The target is R-phycoerythrin subunit beta (cpeB) from Prochlorococcus marinus subsp. pastoris.

Target sequence: MTVSKSNQILSNDRDLENISNKNIEDIKEFINTANSRLDAIDSITNNSHAIAADAVTAMICENQDSVNTKISLDTTNKMSVCLRDGEIILRIVSYLLISDDESVLSKNCLKDLKNTYLALGVPLKNAIRVFELMRDATISDLKSTVNSMKGEKEFLSDLISNTEFQFERIINLLR

Starting nanobody, numbered sequentially along the chain: QLQLVESGGGLVQPGGSLRLSCEASGFTFDSYTMGWYRQAPGKQRELVAFISTGGSTNYADSVKGRFTISRDNAKNTVYLQMNSLRPEDTAIYYCATYTWEGYTLFDYWGKGTPVTVSS

This is the structural model for those sequences.
Amino acid sequence: MTVSKSNQILSNDRDLENISNKNIEDIKEFINTANSRLDAIDSITNNSHAIAADAVTAMICENQDSVNTKISLDTTNKMSVCLRDGEIILRIVSYLLISDDESVLSKNCLKDLKNTYLALGVPLKNAIRVFELMRDATISDLKSTVNSMKGEKEFLSDLISNTEFQFERIINLLR
Amino acid sequence: QLQLVESGGGLVQPGGSLRLSCEASGFTFDSYTMGWYRQAPGKQRELVAFISTGGSTNYADSVKGRFTISRDNAKNTVYLQMNSLRPEDTAIYYCATYTWEGYTLFDYWGKGTPVTVSS
């Protein structure tokens, strides 16, 4: 979905009545697809705490000693930082899925994320794993939301690919 | 108010199968990583398997290939399918979750369901 396609349609020849009607139908289809796509992306924002919290918990459980089930206060305190940042990241990803304004990545505090985690003692390996789990959970949420919609759902593949791309960019900040 | 209720335990012969269920109530189930733990007589409680809301799973080495964890978010239930049971699988099996309330992590546990594997 692009703004340039809408502009191209609007610049069509004024002498063709049937072409004018086709342009209106193309615009209607564009708007309907955009609304459905926005509804799917809105689910990510509405579920952001749940997505981030589940990813942090899953990472903790993946690293859990099979004999010792206690989780230390130190681990909890460090990973609560990843939870808070995960919520922010999900809002940023939602914005990037709606627009291609990459400047949001340079204007946010994510620019120095690696150094912040090193200073706080957050293991980079664990933070990366949390964000990978968030990516997977976000994709699952998109699939669930879109599959419950009526009508054509051709945009889902593009949403998934873009979600993977945006998460890979953010994860690379920690590599 | 979060409650976890296990069921499906019992006595079974070696090589048999059991399916454990854990029904959660008191919160929205779809936001929780759920796990199964077990404690054999005289031993420390150990992780058996866990499943995230996104379907990511992990298993203890001793149960890989024999046990399968799954979840049904519509029923607020997590399952543990236990196949090819051995006497060493005898334990009390607990359902558990770790949940974040804000930025503080809490753990919640069921009462457990006993599983006995013997001739």
């Amino acid at each position: 979905m692009t703004v340039s396609k809408s502009n191209q349609i609007l610049s069509n020849d004024r002498d063709l009545e049937n072409i004018s009607n086709k342009n209106i139908e193309d615009i209607k289809e564009f708007i309907n697809t955009a609304n459905s796509r926005l509804d799917a992306i809105d689910s990510i924002t509405n579920n952001s705490h749940a997505i981030a919290a589940d990813a942090v918990t899953a990472m903790i459980c993946e690293n859990q000693d099979s004999v010792n089930t206690k989780i230390s206060l130190d681990t909890t305190n460090k990973m609560s930082v990843c939870l808070r940042d995960g919520e922010i990241i999900l809002r940023i990803v939602s914005y990037l899925l709606i627009s291609d304004d990459e400047s949001v990545l340079s204007k946010n505090c994510l620019k120095d994320l690696k150094n912040t985690y090193l200073a706080l003692g957050v293991p980079l390996k664990n933070a990366i794993r949390v964000f990978e789990l968030m990516r997977d959970a976000t994709i699952s949420d998109l699939k669930s939301t879109v599959n419950s919609m009526k009508g054509e759902k051709e945009f889902l593949s593009d949403l998934i690919s873009n979600t993977e791309f945006q998460f890979e960019r953010i994860i690379n900040l920690l590599r | 108010q979060l409650q976890l209720v296990e069921s499906g335990g019992g006595l079974v012969q070696p090589g048999g199968s059991l399916r454990l269920s854990c029904e959660a109530s008191g919160f929205t189930f779809d936001s929780y990583t759920m796990g199964w733990y077990r404690q054999a007589p005289g031993k420390q409680r150990e992780l058996v398997a866990f499943i995230s809301t996104g379907g990511s799973t992990n298993y203890a080495d001793s149960v890989k290939g024999r046990f399968t964890i799954s979840r049904d978010n519509a029923k607020n239930t997590v399952y543990l399918q236990m196949n090819s049971l051995r006497p060493e699988d005898t334990a009390i099996y607990y359902c558990a979750t770790y949940t974040w309330e804000g930025y503080t992590l809490f753990d919640y546990w069921g009462k457990g369901t006993p599983v006995t594997v013997s001739s």

All structures and outcomes here are computed rather than measured, so even plausible effects on binding remain predictions.

The first step applies D30S/Y98H to the starting nanobody, our initial reference. Its D30, in CDR1, has no lasting contact, while Y98, in CDR3, lies against target C61 and I71 and hydrogen-bonds to target Q64 and the T69 backbone. The variant probably ranks lower and is set aside. S30 stays free, and H98 touches only target V67. Histidine may be too short to reach the tyrosine's partners.

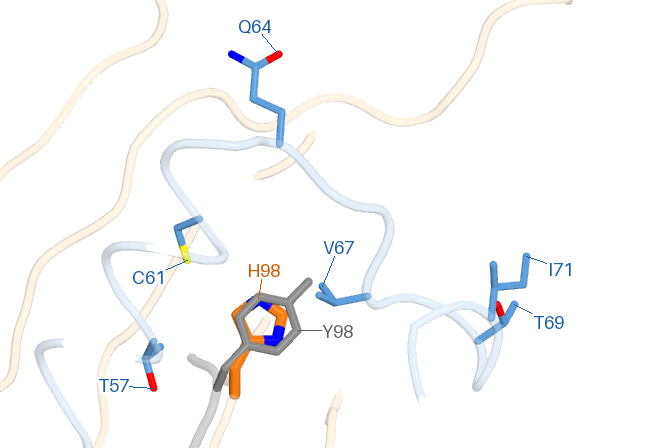
Y98H near target C61, Q64, V67, T69 and I71, with the old side chain gray, the new one orange and target residues blue. The close-ups each come from a single predicted structure, whose polar contacts are dashed; some don't hold up in repeat predictions, and the text doesn't count them.

Next comes T33L in CDR1, where the threonine rests on target T57 and hydrogen-bonds to target D54 through both backbone and side chain. This design ranks lower. Leucine touches target D54, T57 and A58 but makes neither hydrogen bond, which suggests that extra nonpolar contact is a poor trade for a polar partner to the aspartate.

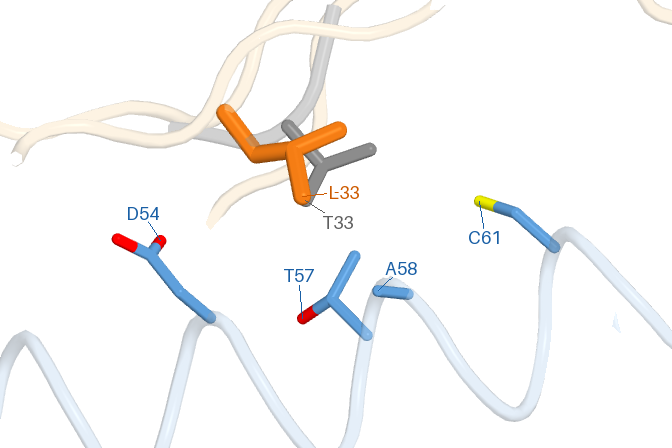
T33L beside target D54, T57, A58 and C61.

Step three combines D30S/S52T/T97A. Binder S52, in CDR2, grazes target D54, while D30 and the CDR3 residue T97 have no regular partner. The combination ranks far higher and becomes the reference. T52 now sits against target D54, and S30 and A97 make no contact. New hydrogen bonds join binder G54, N58 and D107 to target D54, E62 and K70, respectively, although contacts with target T69 fade. Threonine's added methyl group may improve the fit, and alanine may help CDR3 settle, but their effects are not separated.

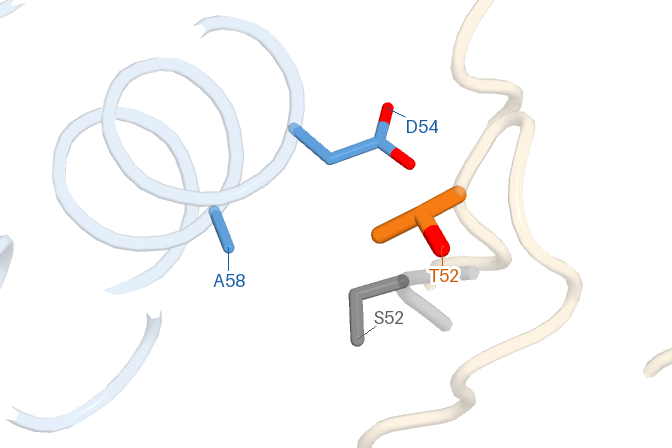
S52T beside target D54 and A58.

Step four tries F50M with the reversions T52S/A97T. In CDR2, F50 covers target A58, C61 and E62 and T52 meets target D54; binder A97 makes no contact. The result ranks far lower, and the nanobody cannot be placed reliably on the target. Losing the aromatic ring may matter, but the reversions could account for the drop.

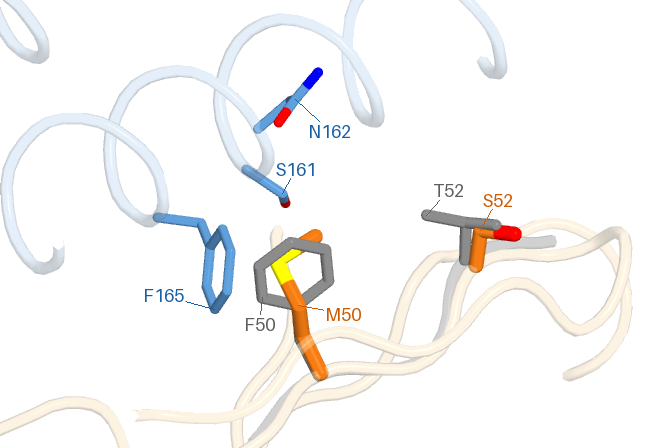
F50M/T52S with target S161, N162 and F165, the old binder superimposed on the new pose.

The same reversions appear in T52S/A97T/D107Q. Binder D107, in CDR3, touches target K70 and I71, holding the lysine by a salt bridge and a backbone hydrogen bond. Against the reference, this ranks far lower. Q107 only brushes target T69, S52 skims target D54 and A58, and binder N58 loses its bond to target E62. Neutral glutamine cannot form the salt bridge, a possible cost on top of the reversions.

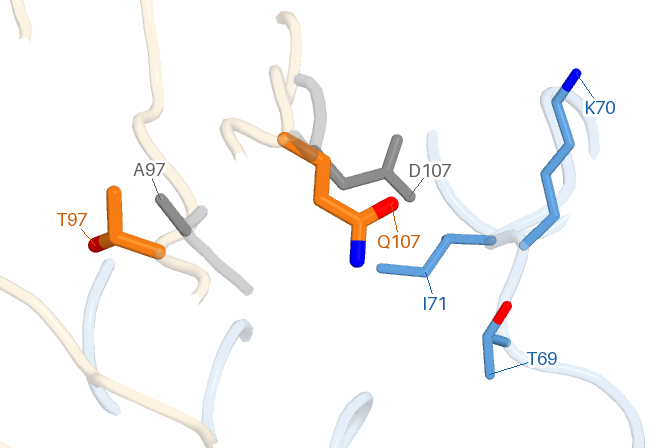
D107Q/A97T with target T69, K70 and I71.

In G35T/T52S/A97T, the reversions accompany a mutation of a CDR1 glycine that has no stable target contact. The design ranks far lower. No dependable pose emerges, so contacts cannot tell us whether the bulkier threonine adds a penalty of its own.

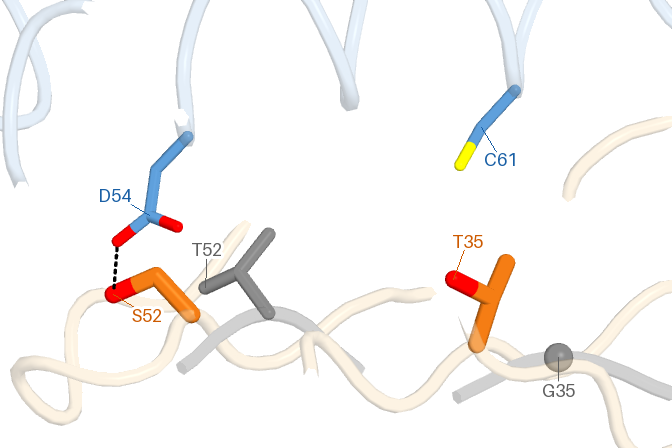
T52S/G35T with target D54 and C61.

Step seven, T52S/T53Y/A97T, adds to the reversions a change at T53 in CDR2, whose backbone and hydroxyl both hydrogen-bond to target D54. It ranks lower. Y53 keeps the backbone bond and reaches target A137 and S140, but the pose shifts, and binder G54 and N58 lose their bonds to target D54 and E62. The ring's new contacts apparently fail to compensate for what is lost.

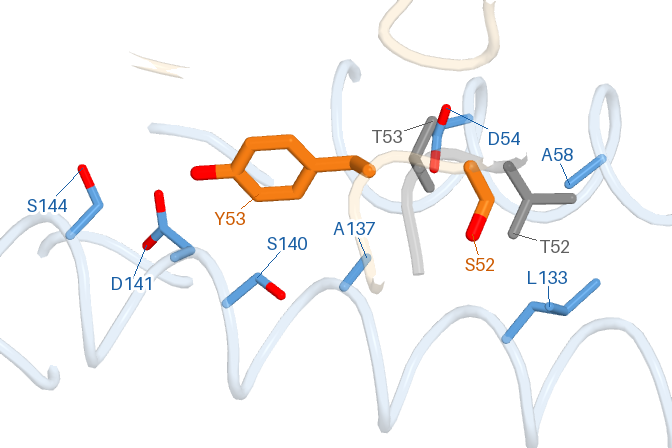
T53Y/T52S with target D54, A58, A137 and S140, the old binder superimposed on the new pose.

With T52S/A97T/E101K, the reversions join a charge reversal at a CDR3 position that does not engage the target. The variant ranks far lower. K101 also finds no partner, S52 hardly reaches target D54, and the bonds from binder G54 and N58 disappear again. Since every variant with both reversions falls, T52, A97 or the pair probably underlies the gain in step three.

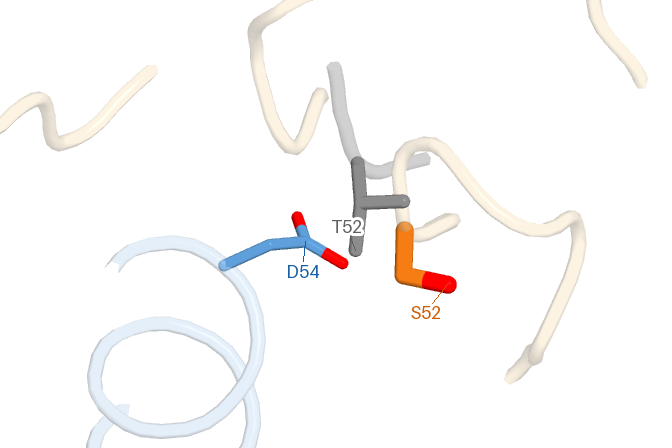
T52S beside target D54.

Step nine spreads F27S/G35A/S56L/T104E/Y108H across the three CDRs. Binder T104 lightly touches target T76, and the others have no persistent contact. Ranking slightly higher, this design takes over as the reference. L56 lies against target D136, A35 grazes target C61, and E104 still skims target T76. Binder L47 gains target C61 and E62, and binder W100 gains target M79, while binder D107 lets go of target K70. Added packing may explain the small gain, though no single mutation can be credited.

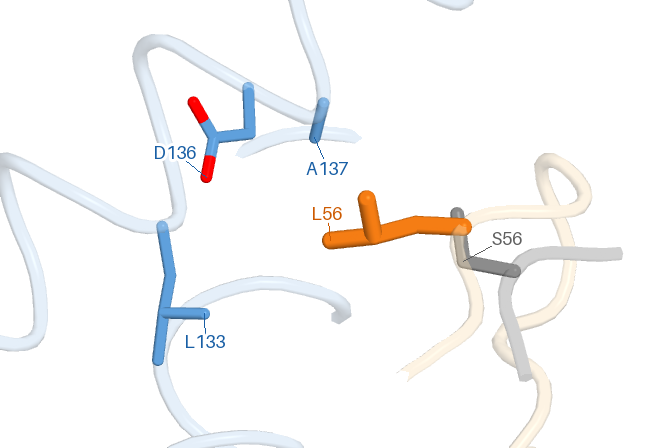
S56L near target L133, D136 and A137.

The next pair is S31Q/D107E. Binder S31, in CDR1, is free of the target, and D107 now touches only target I71. The rank is about the same, so the reference stays. Q31 remains free, while the longer E107 reaches target K70 and hydrogen-bonds to the target's I71 backbone. A bond from binder W109 to target T69 is lost, perhaps offsetting the new contacts.

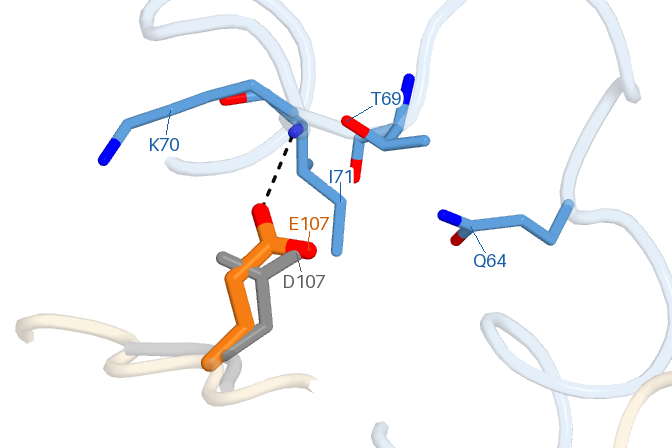
D107E near target Q64, T69, K70 and I71.

Step eleven is T33Y/W100Y. Binder T33 rests on target T57, while W100, in CDR3, hydrogen-bonds to that same threonine and nestles among the target's helical residues A53, V56, M79, S80 and L83. The pair ranks far lower, leaving no trustworthy pose. Tyrosine may crowd position 33 or fill the tryptophan's largely nonpolar site poorly; either could be responsible.

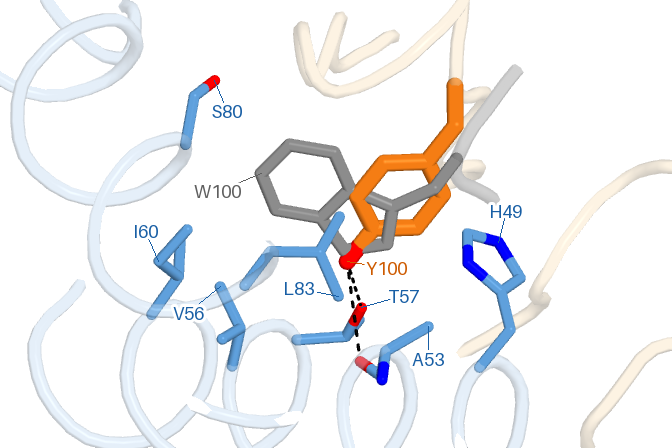
W100Y among target A53, V56, T57, S80 and L83.

F50W/D107E changes the binder ring that covers target A58, C61 and E62, along with the aspartate beside target I71. This design ranks higher and is carried forward as the reference. W50 keeps the old contacts, extends to target L133 and hydrogen-bonds to target E62, while E107 repeats its contacts from step ten. Because D107E brought no gain alongside S31Q, the larger ring with its NH donor is the likelier cause, although the two mutations may cooperate.

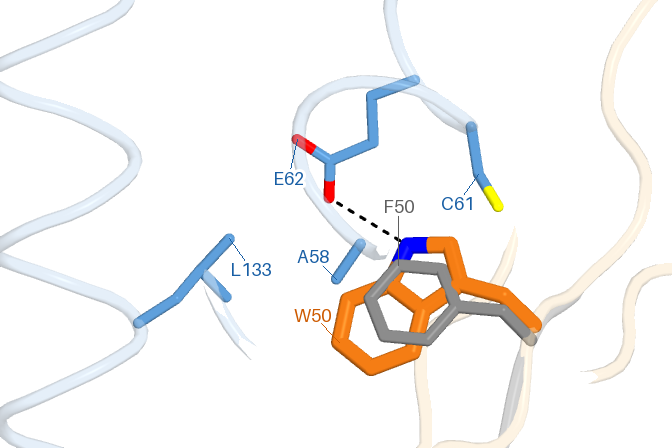
F50W against target A58, C61, E62 and L133.

Step thirteen, S27F/Y32H, alters two CDR1 residues without lasting target contacts. The ranking hardly moves, and neither mutation is kept. Neither new residue engages the target, which may explain the tolerance, even though binder Y37 and W109 lose contact with target Q64.

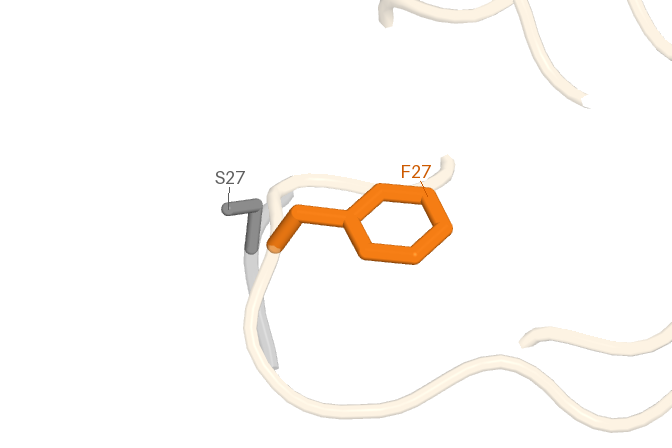
S27F, with no target residue near enough to draw.

W50M then changes only the tryptophan that spans target A58, C61, E62 and L133. It ranks slightly lower. Methionine retains just target A58, and binder T33 loses a hydrogen bond to target D54. The indole seems to suit this surface better, with new framework contacts to target S66 and V67 perhaps softening its loss.

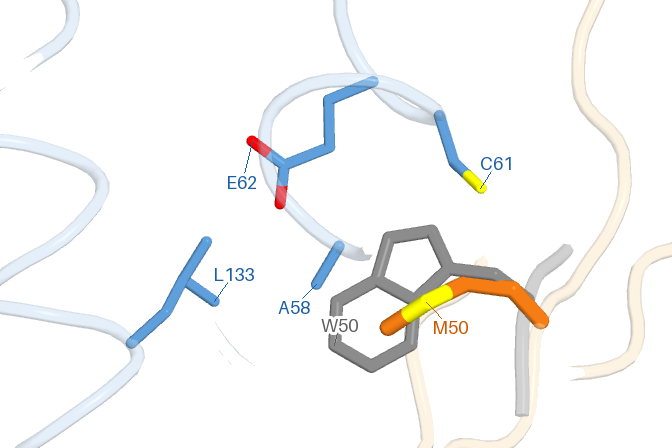
W50M against target A58, C61, E62 and L133.

Step fifteen introduces G54R/E101R. Binder G54, in CDR2, bonds through its backbone to target D54, and binder E101 has no partner. The variant ranks about level with the reference, which is retained. R54 keeps the backbone bond, touches target N47 and A50 and forms a salt bridge with target D141; R101 stays free. An exposed salt bridge may be worth little, and some packing by binder Y37, W50 and Y103 is lost.

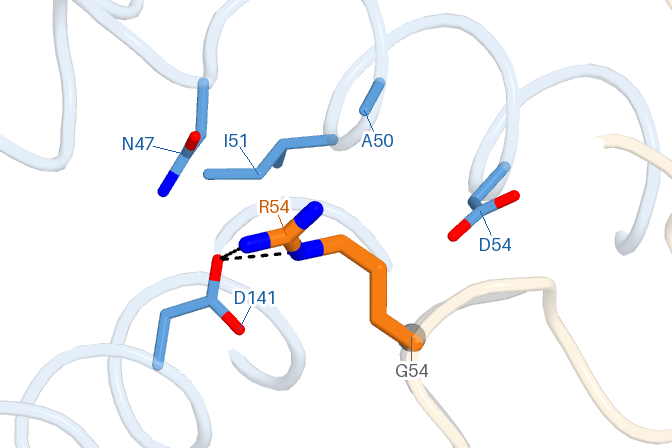
G54R near target N47, A50, D54 and D141.

The best design is the one from step twelve, carrying F27S/D30S/G35A/F50W/S52T/S56L/T97A/T104E/D107E/Y108H. It ranks far higher than the start, and its interface is predicted with confidence.

Final sequence: QLQLVESGGGLVQPGGSLRLSCEASGSTFSSYTMAWYRQAPGKQRELVAWITTGGLTNYADSVKGRFTISRDNAKNTVYLQMNSLRPEDTAIYYCAAYTWEGYELFEHWGKGTPVTVSS

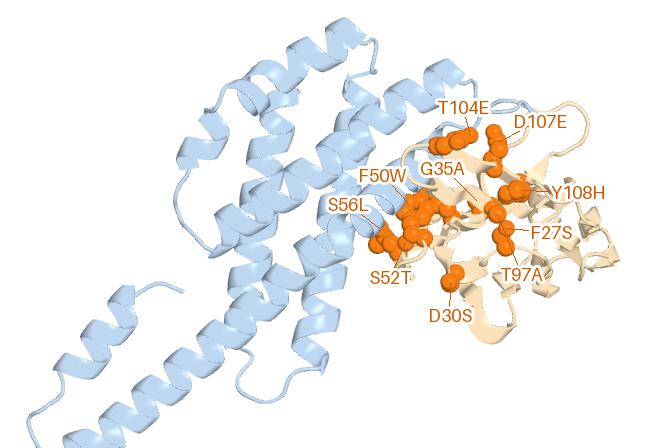
The final complex, with the target pale blue, the binder pale orange and side chains that differ from the start as orange spheres.

Against this target, the predictions favor small hydrogen-bonding residues around target D54, supplied by binder T33, T53 and the G54 backbone, with binder T52 and A97 kept together. They favor aromatics against the helices: binder W50 by target A58, C61 and E62, Y98 by target C61 and the loop residue I71, and W100 by target V56, M79 and L83. Binder N58 and Y103, never varied, add hydrogen bonds to target E62 and E87, respectively. An acidic residue at binder position 107 appears to suit the target's K70 loop, whereas the changes tried at binder positions 27, 31 and 32 seem to matter little. The computed rankings argue against leucine at binder position 33, methionine at 50 and reverting 52 and 97 together, and, less directly, against shrinking the rings at 98 and 100.